User: My target ends in a glutamate, right after a tyrosine, and an antibody Fv is modelled against that acidic tip. The target is a DUF7660 domain-containing protein from Pseudomonadaceae.

Target: MAPTIQTREDFQQFLALLAEDYRANGQEWENADIGSFLEALSIYSKDIDGYYKNTNQQVDASAPSWRVFAEMLCGARVYE

Starting Fv: VH: QVQLQESGPGLVKPSQTLSLTCSFSGFSSKTKRPTMGWIRQPSGKGLEWLAYIYSFNILFYNPSLKSRLTISKDTSKNQVSLKITSVTAADTAVYFCARVRLRRFAYWGQGTLVTVSS VL: DIQMTQSTSSLSASVGDRVTITCRASQRIYGLVAWYQQKPGKAVKLLIYYANNLQSGVPSRFSGSGSGTDYTLTISSLQQEDFATYFCQQSYDIPLTFGQGTKLEIK

Here is the predicted structure of the unmutated complex.
């Protein structure tokens, strides 16, 4: 889960799993082409602040961290 | 095939709570969490965005009305709802439900008129 | 809040004309603009998103352009069914905001 991603090495492992998920389940991604994925990432990078605030998490998405980057990428697969 | 239908009270008295429901259908079966939103238009005036909801923990309100708005969604019933508390005549408008796609409104219902009057 | 300004509230034109409707944002919005068509008694219709992408099912006579703060909707050859009110909307920042509309009327 995202709270366990703290180091660059954790993030690298996350990216490998994300690529594996795309290869196995990419047709289930709402945003499965690079264009729609990048658009979703752009919007979700702003909307993720609401997620943290509404779930009472002490995460400042305006401060860069490996956790926040991973959660943005994960959400961009499916975010509308 | 996409269908959105708003349902509302027609007439609401000042200080009461306005409740709206939108039934939606015809989305792709792979879409598991459609983002739904609400927009309103007072007679002869412009459009005002009210809220959109992806999930119970990813939702957004227009800050100018935030303390009075509650949006919720029940995907098992294909419904999205909006409540506006403490209404005044300024809340008289046509209320639209819409399917939201990355902060734009891809499909709209025909709207339902709500009048706030004594 | 980002204000979207449509400087022309009403525009008269004839069938076959090329029509351009403009919209200005109060700050840069990086192409995150959509255009809508509203007719009385009908659902509002998305025409253009992300400044210049045509929504599925919208006739190719509609196009969008612009950058920075200035954006346009163009109808290359006006048809009878195109007489309506047109709104722009920015999707860059919350609150999402619309222009006040431009009513396109038959001359």
């Amino acid at each position: 889960m995202a709270p366990t991603i703290q180091t660059r090495e954790d993030f690298q492992q996350f990216l490998a799993l994300l690529a594996e998920d795309y290869r196995a389940n990419g047709q289930e991604w709402e945003n499965a082409d690079i264009g729609s994925f990048l658009e979703a990432l752009s919007i979700y990078s702003k909307d993720i602040d609401g997620y943290y605030k509404n779930t009472n998490q002490q995460v400042d998405a305006s401060a860069p961290s490996w956790r926040v980057f991973a959660e943005m990428l994960c959400g961009a697969r499916v975010y509308e | 095939q996409v269908q959105l239908q708003e349902s509302g009270p027609g007439l609401v008295k000042p200080s009461q709570t306005l409740s709206l429901t939108c039934s939606f259908s015809g989305f792709s079966s792979k879409t598991k969490r459609p983002t739904m939103g609400w927009i309103r238009q007072p007679s002869g005036k412009g459009l005002e965005w009210l809220a959109y909801i992806y999930s119970f923990n990813i939702l957004f309100y227009n800050p100018s009305l935030k303390s009075r708005l509650t949006i919720s969604k029940d995907t098992s019933k294909n419904q999205v709802s909006l409540k506006i508390t403490s209404v005044t005549a300024a809340d008289t408008a046509v209320y639209f439900c819409a399917r939201v796609r990355l902060r734009r409104f891809a499909y709209w219902g025909q709207g339902t008129l709500v009048t706030v009057s004594s | 809040d980002i204000q979207m300004t449509q400087s022309t509230s009403s525009l008269s034109a004839s069938v076959g004309d090329r029509v351009t409707i403009t919209c200005r944002a109060s700050q840069r919005i990086y192409g995150l603009v959509a255009w809508y068509q509203q007719k009385p008694g009908k659902a509002v219709k998305l025409l253009i998103y992300y400044a210049n992408n045509l929504q599925s099912g919208v006739p190719s006579r509609f196009s969008g352009s612009g950058s920075g703060t200035d954006y346009t909707l163009t109808i290359s050859s006006l048809q009878q069914e195109d007489f309506a009110t047109y709104f722009c909307q920015q999707s860059y920042d919350i609150p999402l905001t619309f222009g006040q509309g431009t009513k396109l009327e038959i001359k």

How do they meet?

Advisor: That glutamate, E80, meets H:T35, H:R99 and H:L102. CDR-H3 also lies against the helix bearing E39, I43 and D47, while CDR-H2 covers Y44, Y51 and Y79. H: and L: mark the antibody's heavy and light chains, each numbered sequentially, and target residues have no prefix. Every structure and binding outcome here is a computed prediction, not a measurement.

User: What happens in the first round, with H:T31F + H:R99K + H:R103L + H:R104Y?

Advisor: The variant is predicted to bind far more weakly, so the start remains the current lead. Originally, H:T31 hydrogen-bonds to E30, and the arginines pair with E80, D47 and E39, respectively. The variant cannot be placed reliably, so its contacts are unknown. Removing positive charge from opposite an acidic surface is one plausible cause.

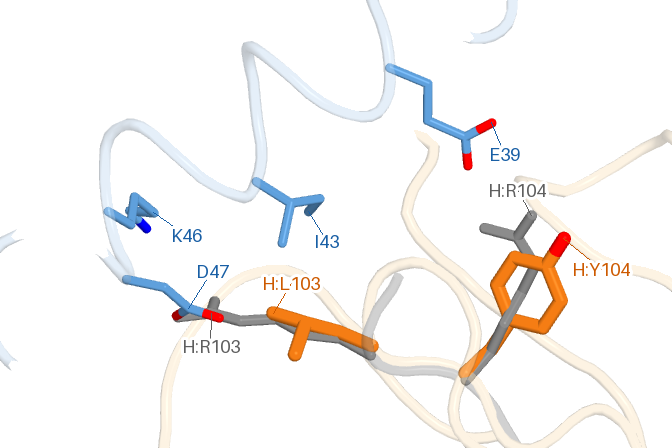
H:R103L + H:R104Y, overlaid on the earlier pose, with old side chains gray, new ones orange and target E39, I43, K46 and D47 blue. Each close-up shows one of several predicted models, with close polar atoms joined by dashes; the text counts only contacts that most of the models share.

User: What about H:Y54N alone?

Advisor: It is predicted to bind more tightly and becomes the current lead. In CDR-H2, the tyrosine's hydrogen bond to the V78 backbone gives way to one from asparagine to Y79. The smaller residue may let the loop settle differently: H:F56 now reaches Y44, although H:Y52 loses its bond to D47.

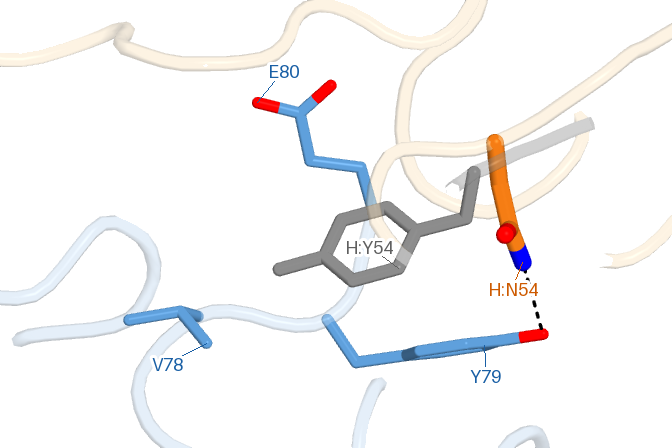
H:Y54N beside target V78, Y79 and E80.

User: And adding H:T31S + H:N57D + L:L32F?

Advisor: Predicted binding is about the same, so these are not kept. The phenylalanine extends a contact with E39 to I43, and H:D57 retains the backbone bond to target N54. H:S31 loses the hydrogen bond to E30, but H:S29 picks one up, so gains and losses may cancel.

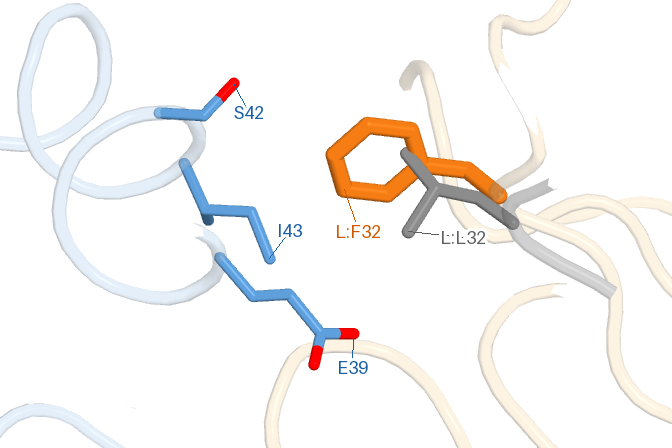
L:L32F beside target E39, S42 and I43.

User: How does H:K30I + H:F56M + H:L102W + L:L32R fare?

Advisor: It is predicted to bind far more weakly, and no dependable complex emerges. In the current lead, H:K30 bonds to the W29 backbone, H:F56 rests among the target's tyrosines, and L:L32 touches E39. H:L102 fits against E39, A40, I43 and E80, where tryptophan may be too bulky, though any of the substitutions could contribute.

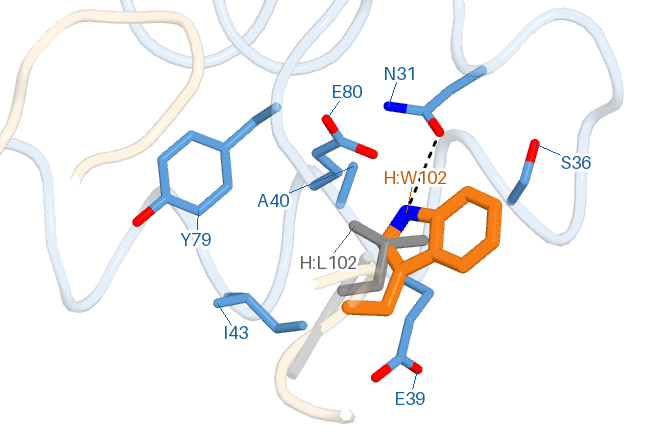
H:L102W among target E39, A40, I43 and E80.

User: What does H:R101G do?

Advisor: With this one substitution, the Fv is predicted to bind far more weakly. The arginine hydrogen-bonds to N31 and the E30 backbone, whereas glycine only grazes E80. Bonds from H:T31 to E30 and H:T35 to E80 also go. Glycine may leave a gap or make CDR-H3 too flexible.

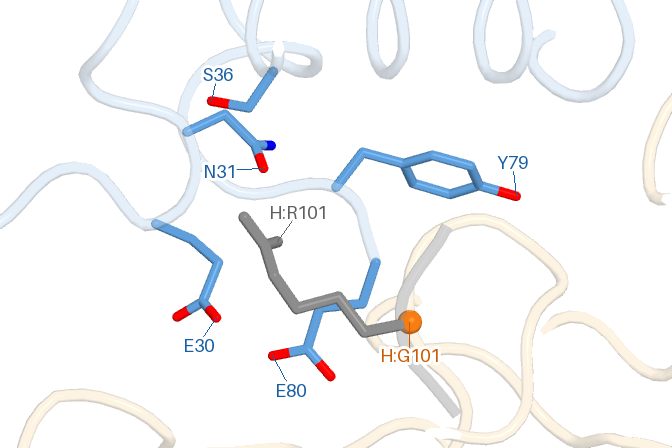
H:R101G near target E30, N31 and E80.

User: And H:S55N + H:N57L + L:L32F?

Advisor: This set is predicted to bind more tightly and becomes the current lead. Where serine hardly reached V78, H:N55 hydrogen-bonds to the backbones of V78 and E80. H:L57 keeps the backbone bond to target N54, and L:F32 again adds I43. An amide suits exposed backbone, which could explain the gain, but that substitution is not tested alone.

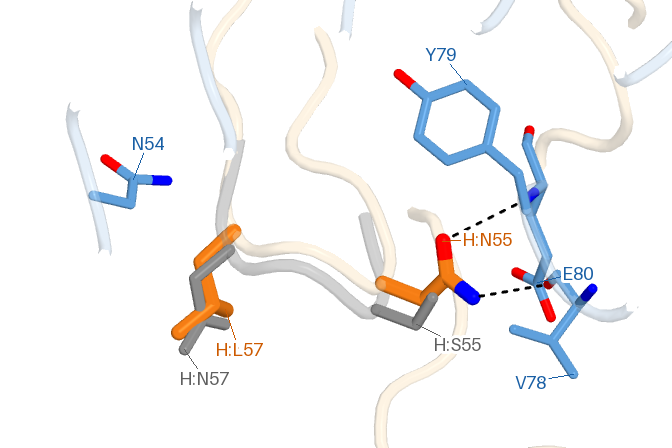
H:S55N + H:N57L with target N54, V78, Y79 and E80.

User: What if L:F32M follows?

Advisor: The prediction is essentially level, and phenylalanine stays. Its ring lies against E39 and I43, while methionine finds no lasting contact here. That CDR-L1 packing therefore seems to contribute little.

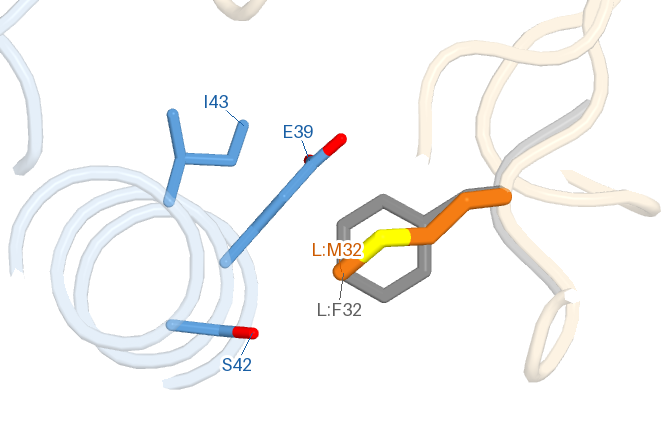
L:F32M near target E39, S42 and I43.

User: How about H:T35H, in CDR-H1?

Advisor: Predicted binding hardly moves, and the current lead stands. Threonine hydrogen-bonds to E80 through both backbone and side chain, while histidine merely brushes it. H:R101 switches its salt bridge from E30 to E80, which may compensate.

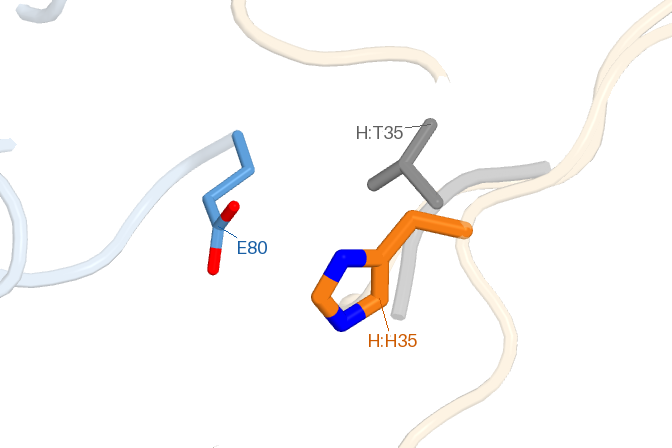
H:T35H beside target E80.

User: What comes of H:K30N + H:I58K + H:R103L?

Advisor: The combination is predicted to bind far more weakly. H:L103 still touches I43 but cannot pair with D47. H:K58 takes up that salt bridge in place of isoleucine's contact with G50, and H:N30 gains a bond to the Q27 backbone. Meanwhile H:N54 loses Y79 and H:F56 loses Y51, so relocating the charge may disturb CDR-H2.

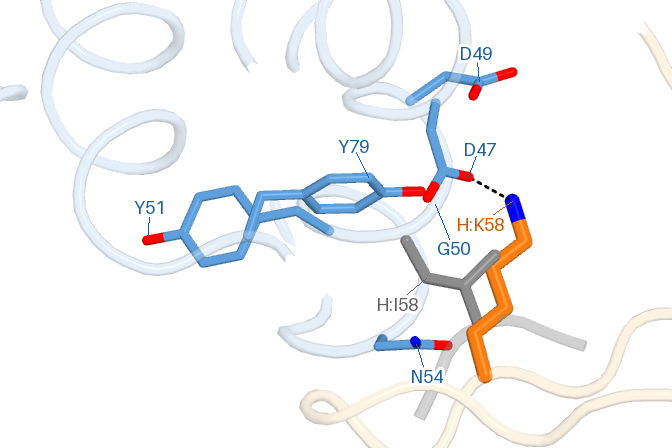
H:I58K near target D47, G50, Y51 and Y79.

User: And H:R101L?

Advisor: It is predicted to bind about as tightly as the current lead and is not adopted. Leucine gives up arginine's polar contacts with E30 and N31 and leans on E80 instead. Set beside the glycine result, this suggests that a substantial side chain matters more here than charge.

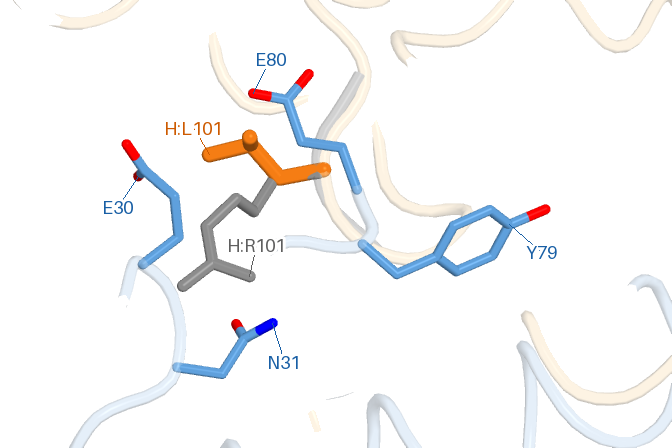
H:R101L near target E30, N31 and E80.

User: What about H:T35R + H:N55M + H:R101H?

Advisor: That variant is predicted to bind far more weakly. H:R35 trades threonine's hydrogen bonds to E80 for a salt bridge. H:M55 lies along V78 to E80 without asparagine's bonds to their backbone, and H:H101 leaves E30 and N31 for E80. Bulk around the target's tip may be a poor replacement for well-placed hydrogen bonds.

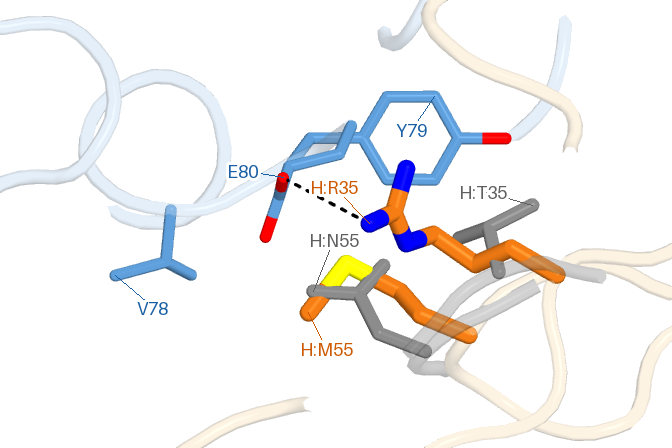
H:N55M + H:T35R around target V78, Y79 and E80.

User: How does H:L57I + H:L102D + L:F32R + L:Y50I compare?

Advisor: It is predicted to bind more weakly. H:D102 keeps I43 and the backbone bond to E80, but sheds leucine's other packing and brings negative charge into an acidic neighborhood, a likely cost. L:R32 bonds to S42 and pairs with E39, while H:R104 loses its own bridge to E39. H:I57 and L:I50 preserve the earlier contacts.

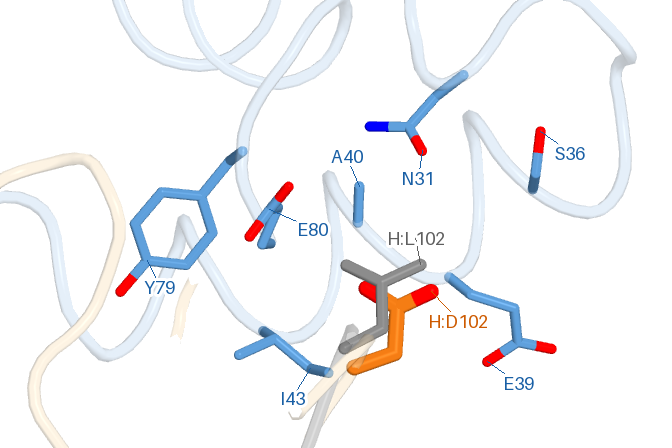
H:L102D among target E39, A40, I43 and E80.

User: And H:R33I by itself?

Advisor: No real change in binding is predicted, so it is set aside. Both side chains sit at the edge of E80's reach. H:R101 loses its salt bridge to E30, another sign that this pairing is dispensable.

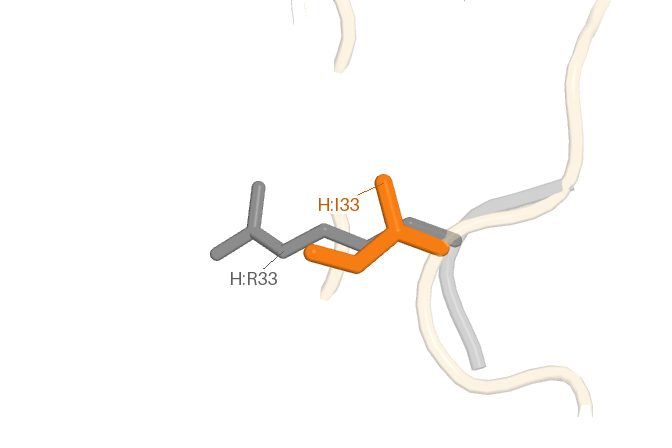
H:R33I, with no target residue close enough to draw.

User: What does a round with H:R33N + H:T35S + H:L57N + H:R104Y give?

Advisor: It gives a new current lead, predicted to bind more tightly. H:S35 preserves threonine's bonds to E80, H:N57 keeps the backbone bond to target N54, and H:N33 has no stable partner. H:Y104 gives up the salt bridge to E39, while H:L102 shifts from I43 to Y79. These contacts do not readily explain the gain.

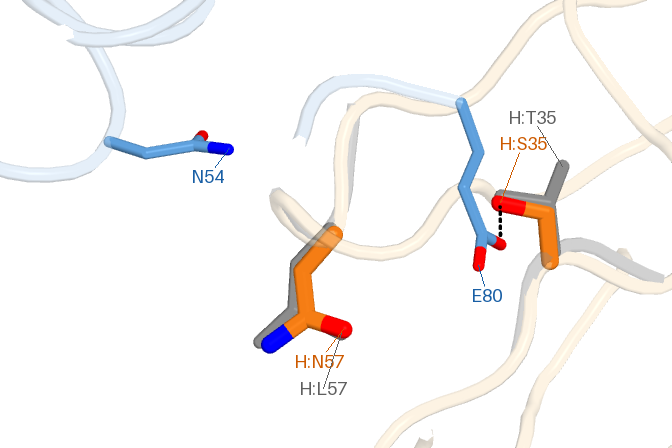
H:T35S + H:L57N with target N54 and E80.

User: From there, what about H:N54W + H:N55R + H:L102R?

Advisor: The Fv is predicted to bind far more weakly, and its position on the target becomes uncertain. The replaced asparagines hydrogen-bond along V78 to E80, and the leucine sits against the same tip. Three larger side chains may simply not fit.

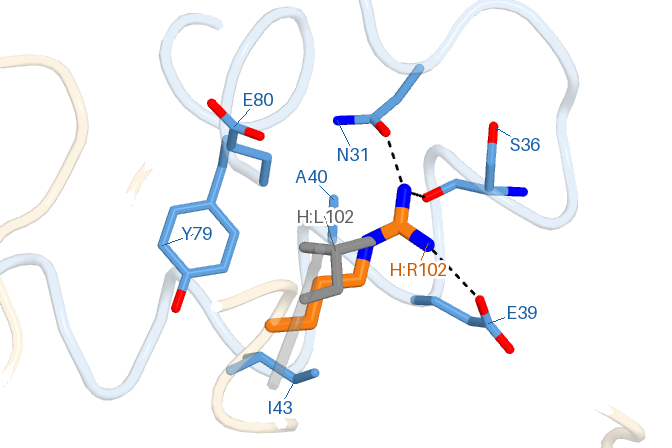
H:L102R among target E39, A40, Y79 and E80.

User: And H:V100K + H:L102R + L:F32M?

Advisor: This variant is predicted to bind more weakly, despite new polar contacts. H:R102 bonds to N31 and pairs with E39, and H:K100 bonds to the E80 backbone, where valine made only a glancing contact. L:M32 keeps E39 and I43, but L:Y92 lets go of K46. That loss, or the cost of burying charge in leucine's place, may outweigh the additions.

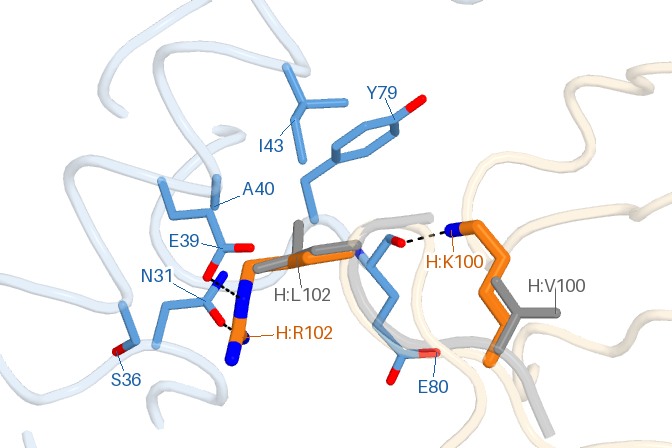
H:L102R + H:V100K near target N31, S36, E39 and E80.

User: What does H:N54D do?

Advisor: With aspartate, the design is predicted to bind more weakly. It retains asparagine's hydrogen bond and packing with Y79 but puts a negative charge near D47. Since the two side chains are almost the same shape, repulsion is the likely reason.

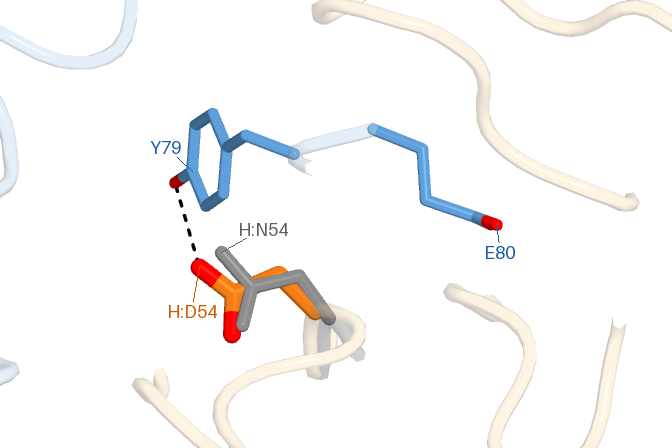
H:N54D beside target Y79 and E80.

User: How about H:K30N + H:S35N + H:N57H + L:Y92E?

Advisor: The result is predicted to bind far more weakly. H:N35 replaces serine's hydrogen bonds to E80 with one to that residue's backbone, and H:N30 loses lysine's faint contact with Q27 to E30. H:H57 keeps its backbone bond, as does L:E92, which swaps packing against K46 for a salt bridge. The altered hold on E80 or the lost ring may matter, but the contacts do not settle it.

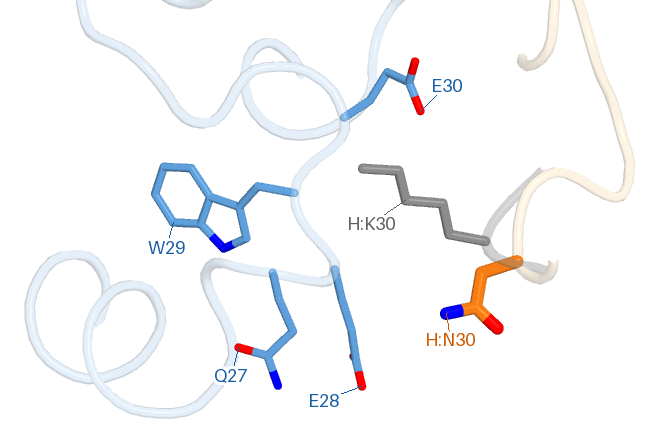
H:K30N near target Q27, E28, W29 and E30.

User: Which design ranks highest overall?

Advisor: The current lead, which is predicted to bind far more tightly than the start and has a confidently modelled interface. It carries H:R33N + H:T35S + H:Y54N + H:S55N + H:R104Y + L:L32F, with H:N57 back as it began.

Its sequence: VH: QVQLQESGPGLVKPSQTLSLTCSFSGFSSKTKNPSMGWIRQPSGKGLEWLAYINNFNILFYNPSLKSRLTISKDTSKNQVSLKITSVTAADTAVYFCARVRLRYFAYWGQGTLVTVSS VL: DIQMTQSTSSLSASVGDRVTITCRASQRIYGFVAWYQQKPGKAVKLLIYYANNLQSGVPSRFSGSGSGTDYTLTISSLQQEDFATYFCQQSYDIPLTFGQGTKLEIK

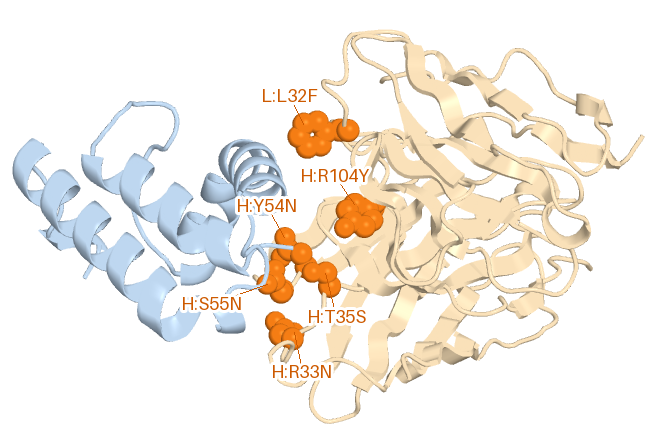
The whole complex, with the target pale blue, the Fv pale orange and side chains that differ from the start as orange spheres.

User: So what does this target want from a binder?

Advisor: The predictions favor small, neutral hydrogen-bonding residues around its V78 to E80 tip: H:S35, H:N54 and H:N55. Of these, only H:N54 is supported by single substitutions, outranking both tyrosine and aspartate. Hydrophobic packing flanks them, with H:F56 among Y44, Y51 and Y79, and H:L102 between the helix and the tip. H:R99 and H:R103 supply positive charge for E80 and D47, while L:Y92 and L:D93 hold K46. At H:101, either arginine or leucine serves, and H:33 and L:32 also tolerate change.

The predictions argue most directly against glycine at H:101 and negative charge at H:54. With less certainty, because those substitutions come in groups, they also disfavor charged or very bulky residues at H:102, long side chains at H:55, and leucine in place of H:R103. An extra salt bridge is no assurance of tighter predicted binding when it displaces existing packing or hydrogen bonds.